# Swapping side chains on a nanobody against ferrous iron transport protein A

The starting nanobody sat with its CDR3 loop along a target strand, reaching toward a neighbouring helix, while CDR2 and the framework met nearby strands and a loop. Its target was ferrous iron transport protein A from Synechococcaceae. All structures and outcomes here are computed predictions, unverified by experiment.

Target sequence: MNLADAPLDQPLELLSLPSRPSLGNRLRAMGVKPGCHLVVVRRGRPGGILHLRMGLLDFMLRRGDAAQMEALPLSPTPGEDPPGTGGRPSPRPG

Starting nanobody: QVQLQESGGGLVQPGGSLRLSCAASGFTSDDYLSSWVRQAPGEGREWVSDIESDSGDIFYADSVKGRFTIARDNVKNTLYLLMDSLKSDDTAVYYCARARFTGDDDVAVFAHWGQGTQVTVSS

Folding the sequences together gives this model.
Amino acid sequence: MNLADAPLDQPLELLSLPSRPSLGNRLRAMGVKPGCHLVVVRRGRPGGILHLRMGLLDFMLRRGDAAQMEALPLSPTPGEDPPGTGGRPSPRPG
Amino acid sequence: QVQLQESGGGLVQPGGSLRLSCAASGFTSDDYLSSWVRQAPGEGREWVSDIESDSGDIFYADSVKGRFTIARDNVKNTLYLLMDSLKSDDTAVYYCARARFTGDDDVAVFAHWGQGTQVTVSS
């Protein structure tokens, strides 16, 4: 789905950046790139802004630019169970 | 550099009112968005309200609509949050933040944050 139409408050994985190279480069420099996880915090009126959150970073894009960005909802991988009980430590992300 | 100073927090009983202020110094008039953000214990940041510089458009989170009012005084460089009908769920550290577009006006970031002011609603 495109990012401008994504549901609010739902974790998403970003798949693509806008086609304009200067904007794409700026987003990459902020750590916003394919594979990152985002949430849409709020959506303004048409022609307005989209407020996005990646971890502790909050930023805004114009809705027209966000419409060029594809994303998928995060969900459990098919066939993957929740972590079991038993006290095994989880791997730490790096 | 830009400094933001919040004030007006404190302890208040349920149903009470507070007015938060955020004085800015060293800033430019190019800010796009002036915002109040809160963080309750054990939770992430919640966007409470903002006001856009150009249009004057105002946003409120559903959790505060009808109870909170944002206002901005551009002469005094001060942002206000008038909080009425406070309840225990409003207990949080409240931050003011300013965002502005960078580069070709493509991305806006919250470049400046205050230190926060504690609001505690307790009987």

Numbering is sequential along each chain, with no antibody scheme. The binder's Ala108 paired backbones with target Met60, flanked by packing from binder Val107 and Phe110. Binder Asp50, Asp57 and Asp106 formed salt bridges with target arginines.

## Threonine in place of Leu33, tryptophan in place of Phe101

These swaps reinforced the predicted interaction, making this variant the current lead. In CDR3, Phe101 had only grazed target Ile49, whereas the larger tryptophan lay against target Ile49, Met60, Leu61 and Arg62. CDR1's Thr33 kept leucine's contact with target Met60. The tryptophan seemed the likelier contributor, though it was not tested alone.

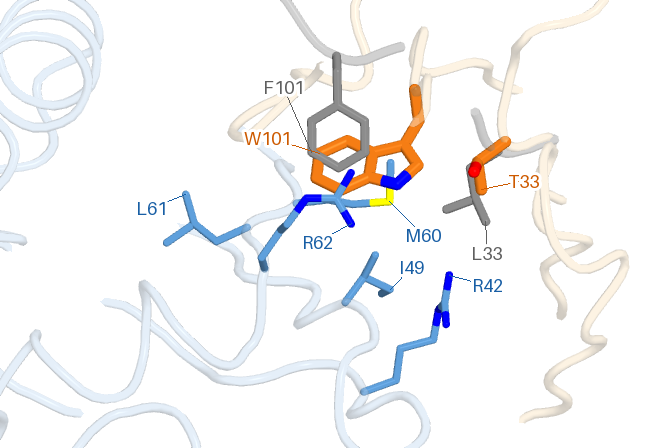
Binder Trp101 and Thr33 near target Ile49, Met60 and Arg62, with the old binder overlaid on the new pose: old side chains gray, new ones orange, target residues blue. Here and below, any dashes link polar atoms that lie close in one sampled model; a bond that most other predictions lack is treated as absent in the text.

## Arginine in place of Trp101, leucine in place of Asp105

After these CDR3 swaps, modelled binding deteriorated sharply. Leu105 reached target Ser22 and Arg26 where aspartate had no lasting contact, but Arg101 lost all of tryptophan's packing. A positive charge was probably unwelcome near target Arg62.

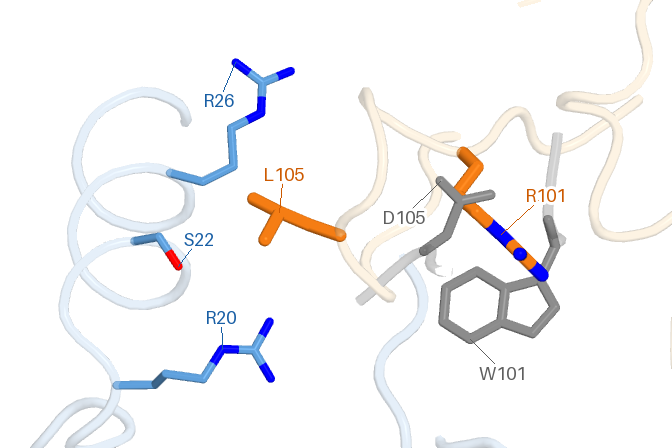
Binder Arg101 and Leu105 with target Arg20, Ser22 and Arg26, the old binder overlaid.

## Glycine in place of binder Phe59, tyrosine in place of Asp106

The result was a predicted loss in binding against the current lead. Glycine removed the CDR2 ring resting on target Arg42. In CDR3, Tyr106 traded a salt bridge with target Arg20 for a hydrogen bond and packing, perhaps a poor exchange on such a positive surface.

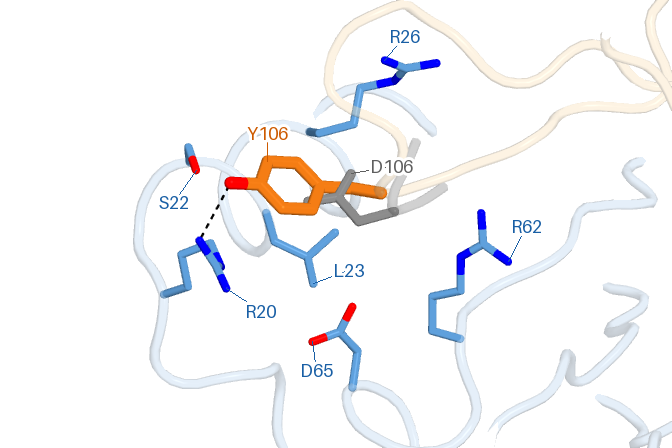
Tyrosine in place of binder Asp106, near target Arg20, Leu23 and Arg26.

## Tryptophan in place of Ala108, histidine in place of Phe110

With these swaps, the computed complex was far weaker, and the binder could not be placed reliably. Both original CDR3 residues had hydrogen-bonded to the target's backbone, at Met60 and Asp58, so the pair may have disrupted that strand pairing.

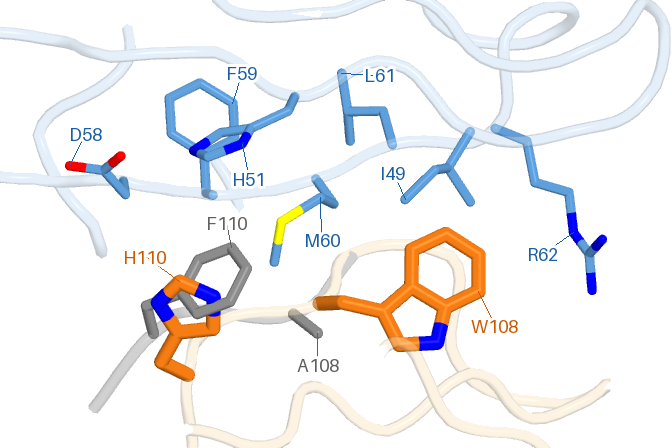
Binder Trp108 and His110 with target His51, Asp58 and Met60.

## Glutamine in place of both Ser55 and binder Phe59

These CDR2 swaps left predicted affinity about the same, and neither was kept. Ser55 had only brushed target Arg45, and Gln59 retained just a light touch on target Arg42. The phenylalanine ring therefore looked dispensable.

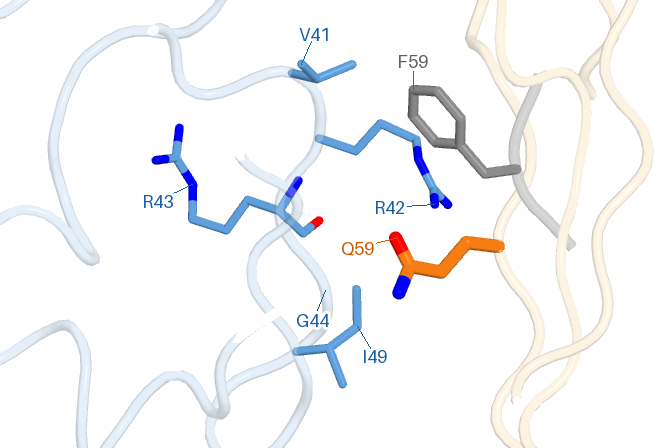
Glutamine in place of binder Phe59, near target Arg42, Gly44 and Ile49.

## Phenylalanine in place of Ala108, alanine in place of Phe110

This exchange severely undermined the predicted interaction, leaving no trustworthy pose. Moving the ring along CDR3 apparently could not replace its packing on target Asp58 and Met60.

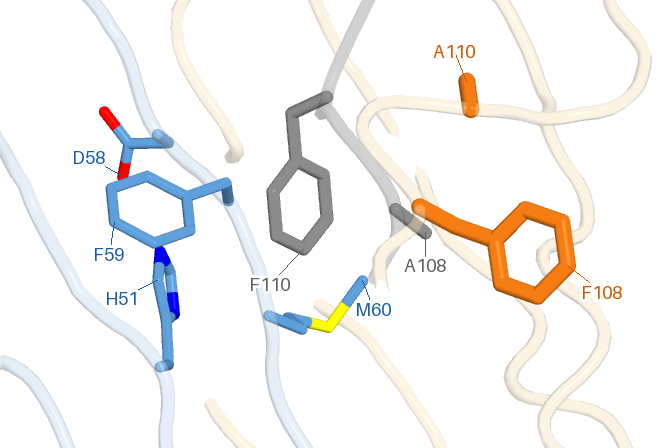
Binder Phe108 and Ala110 with target His51, Asp58, Phe59 and Met60.

## Tyrosine in place of Asp106, tryptophan in place of Ala111

Computed binding deteriorated after these CDR3 swaps. Tyr106 leaned on target Arg20 without the salt bridge, while binder position 111 made no lasting contact before or after. This second setback with Tyr106 suggested that the acid mattered.

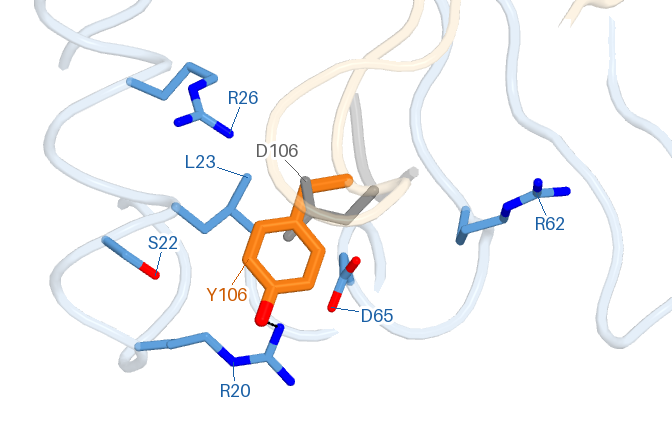
Tyrosine in place of binder Asp106, with target Arg20, Leu23 and Asp65.

## Asparagine in place of Ala99, glutamate in place of Asp104

This variant showed a large loss in predicted binding, with an uncertain pose. In CDR3, Ala99 had scarcely reached target Met60 and Asp104 had no steady partner, so the contacts did not explain the result.

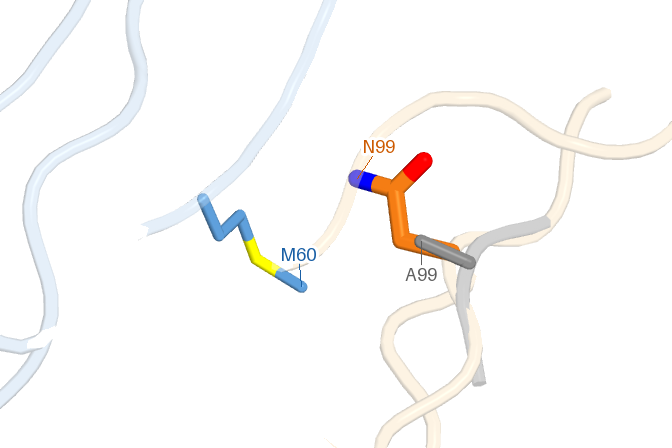
Asparagine in place of binder Ala99, overlaid on the earlier pose beside target Met60.

## Tyrosine in place of Asp57, glutamate in place of Phe110

With this pair introduced, the modelled complex was much weaker and had no dependable arrangement. CDR2 gave up the acid that had paired with target Arg45, and Glu110 would have put a negative charge beside target Asp58. Either could have hurt.

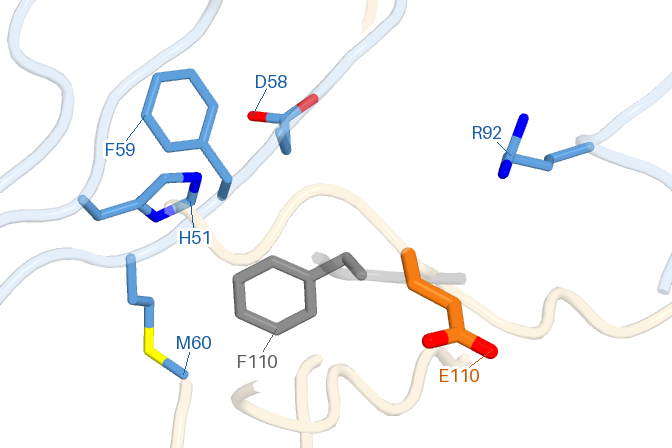
Glutamate in place of binder Phe110, overlaid on the earlier pose near target His51, Asp58 and Met60.

## Isoleucine in place of Asp50, tryptophan in place of Ala99

These swaps made the nanobody a far weaker predicted binder. Trp99 spread across target His51, Asp58, Phe59 and Met60, well beyond alanine's reach, but CDR2's Ile50 lost the salt bridge to target Arg42. The missing charge, or crowding by tryptophan, may have outweighed the added packing.

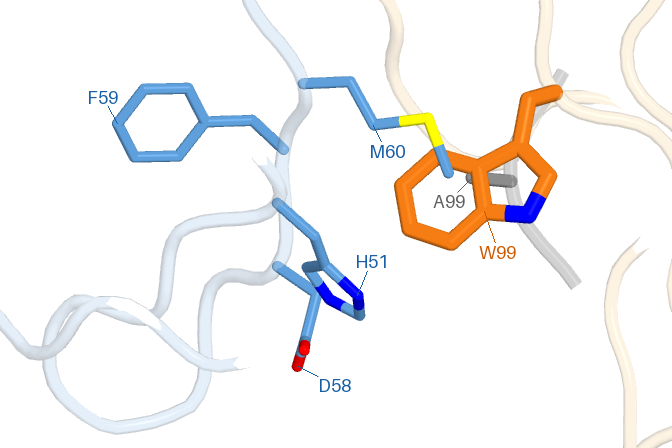
Tryptophan in place of binder Ala99, with target His51, Asp58, Phe59 and Met60.

## Aspartate in place of Val107, arginine in place of Ala108

These CDR3 swaps greatly undermined the computed interaction, and no reliable pose emerged. Val107 had nestled among target Leu23, Arg26, Met30 and Leu61, a mostly greasy patch where burying a charge is probably costly. Arg108 also brought bulk and charge to the paired strand.

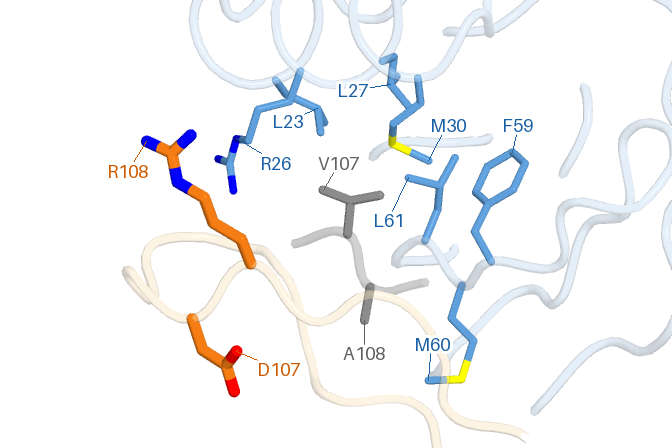
Binder Asp107 and Arg108, overlaid on the earlier pose near target Leu23, Met30, Met60 and Leu61.

## Aspartate in place of Thr102, isoleucine in place of Phe110

Predicted binding declined after these CDR3 swaps. Asp102 gained a salt bridge to target Arg26, and Ile110 kept phenylalanine's partners, so the contacts offered no clear cause. A branched side chain may fit target Asp58 and Met60 less well than a flat ring.

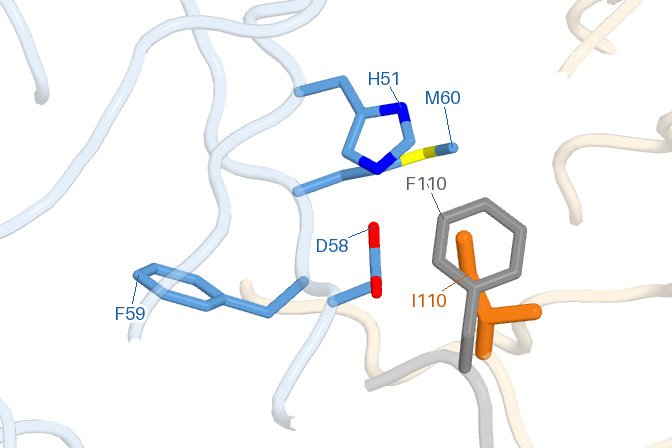
Isoleucine in place of binder Phe110, near target His51, Asp58 and Met60.

## Glycine in place of Asp105, tyrosine in place of Phe110

The result was a gain in modelled binding, and this variant became the current lead. Gly105 made a backbone hydrogen bond to target Arg62 that the previous lead lacked, perhaps helped by glycine's flexibility. Tyr110 preserved the ring's packing and added a hydrogen bond to target Arg42. Either swap could have supplied the gain.

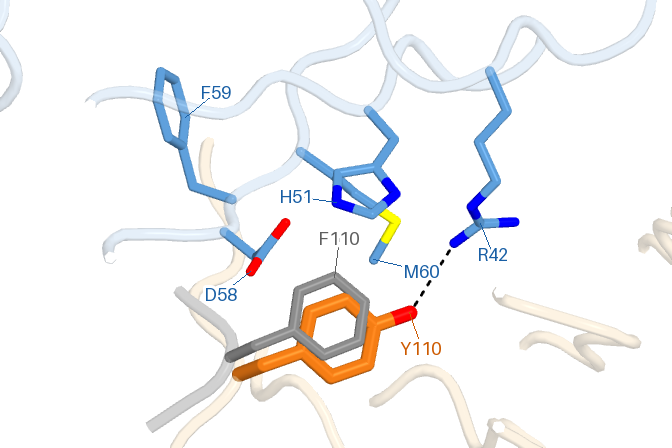
Tyrosine in place of binder Phe110, near target Arg42, Asp58 and Met60.

## Glutamate in place of Gly105, tryptophan in place of Asp106

With these CDR3 swaps, the predicted complex was far weaker. Glu105 lost the backbone bond to target Arg62. Trp106 rested against target Arg20 and Leu23 but gave up salt bridges to Arg20 and Arg26, which the neighbouring glutamate did not recover.

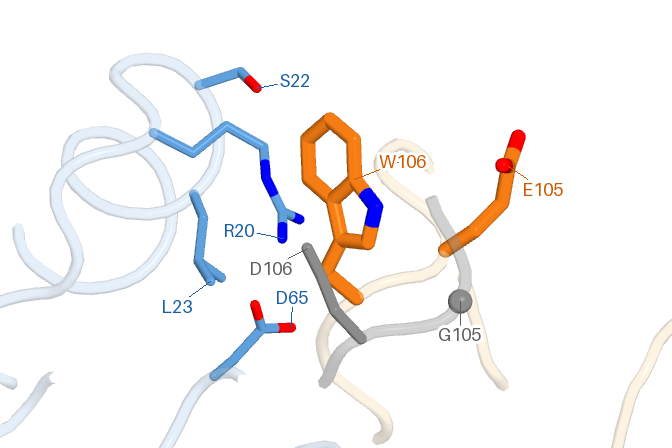
Binder Glu105 and Trp106 with target Arg20, Leu23 and Asp65, the old binder overlaid.

## Alanine in place of Tyr32, tyrosine in place of Gly103

These swaps made the nanobody a much stronger predicted binder, and both joined the current lead. Where CDR3's glycine had skimmed target Arg26, Tyr103 lay against it and made a backbone hydrogen bond. CDR1's Ala32 replaced a ring with no steady contact and just reached target Ile49. Binder Glu52 also moved its salt bridge from target Arg62 to Arg42, so the benefit may have involved a wider adjustment.

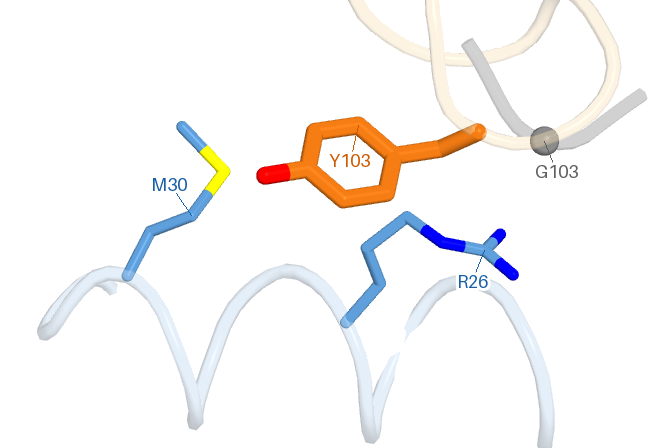
Tyrosine in place of binder Gly103, beside target Arg26 and Met30.

## Glutamate in place of both Asp57 and Trp101

This pair badly undermined the modelled interaction. Glu57 preserved the salt bridge to target Arg45, whereas Glu101 lost tryptophan's packing on target Ile49 and Arg62. That made the missing ring the likelier cause.

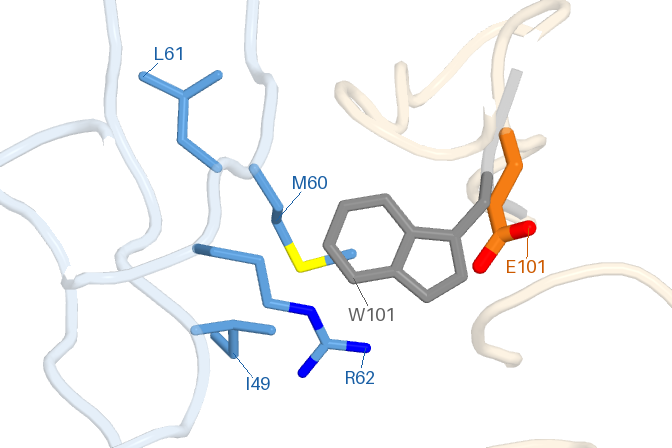
Glutamate in place of binder Trp101, with target Ile49, Met60, Leu61 and Arg62.

## Lysine in place of Tyr103, serine in place of Gly105

Expected binding remained comparable after these CDR3 swaps, and the current lead stayed. Lys103 largely let go of target Arg26, as did the salt bridge from binder Asp106. Binder Ser105 and Val107 settled against that arginine, possibly compensating.

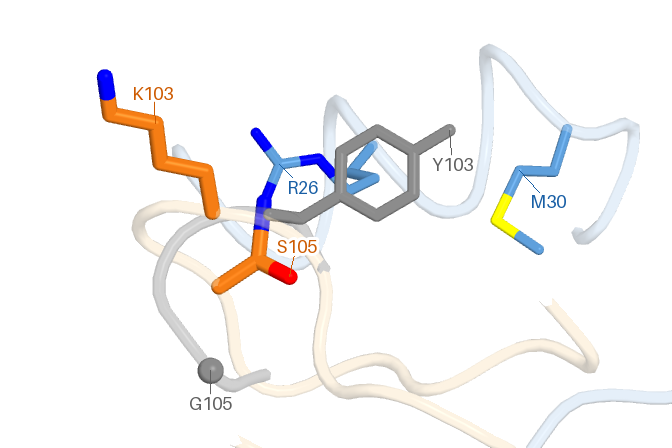
Binder Lys103 and Ser105 near target Arg26 and Met30.

## Leucine in place of Asp57, lysine in place of binder Phe59

This CDR2 variant showed a large predicted loss in binding. Leu57 dropped the salt bridge to target Arg45, and Lys59 exchanged ring packing for a hydrogen bond to the backbone of target Arg43. A more positive loop probably suited this arginine-rich stretch poorly.

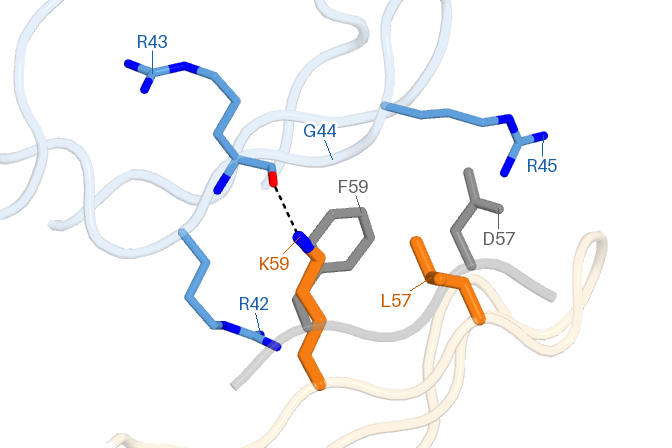
Binder Leu57 and Lys59 with target Arg42, Arg43, Gly44 and Arg45.

## Lysine in place of Ala32, tryptophan in place of Ala108

When these swaps were introduced, the computed complex was weaker. Trp108 kept the backbone pairing and extended to target Leu61 and Arg62, but binder Trp101 lost its packing, suggesting competition for space. Lys32 leaned on target Ile49 while bringing a like charge near Arg62.

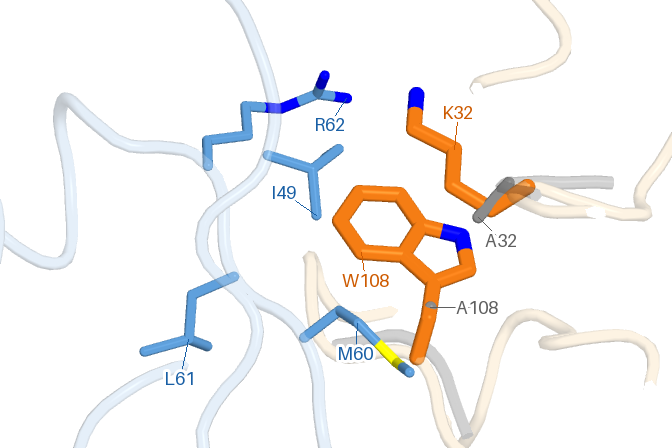
Binder Lys32 and Trp108 with target Ile49, Met60, Leu61 and Arg62.

## The resulting design

The best design carried Ala32, Thr33, Trp101, Tyr103, Gly105 and Tyr110, and was predicted to bind far better than the start.

Final nanobody: QVQLQESGGGLVQPGGSLRLSCAASGFTSDDATSSWVRQAPGEGREWVSDIESDSGDIFYADSVKGRFTIARDNVKNTLYLLMDSLKSDDTAVYYCARARWTYDGDVAVYAHWGQGTQVTVSS

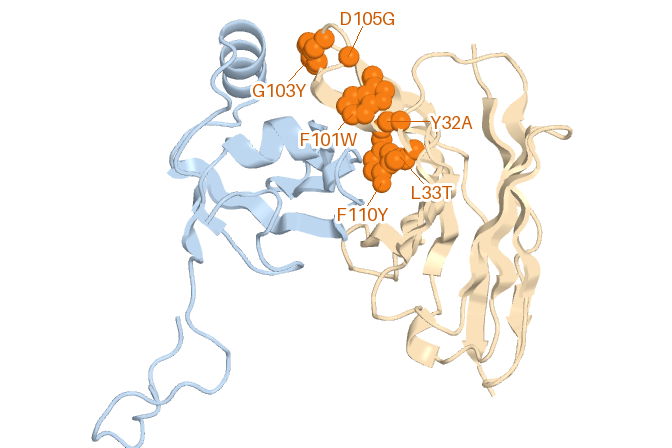
The final complex, with the target pale blue, the binder pale orange and side chains changed from the start as orange spheres.

## What this target wants from a binder

The predictions favor a CDR3 that pairs backbones with the target strand around Met60. On the binder, that means a hydrophobic Val107, a small Ala108, phenylalanine or tyrosine at 110, and Trp101 covering target Ile49 and Arg62. Around this core, they favor acids at binder positions 50, 57 and 106, facing target Arg42, Arg45 and the Arg20/Arg26 pair respectively.

Binder positions 59, 103 and 105 tolerated some variation. Because the swaps came in pairs, each preference is an inference. Still, the predictions argue against charging the hydrophobic core, trading salt bridges for greasy contacts, or adding bulk at binder positions 99 and 108.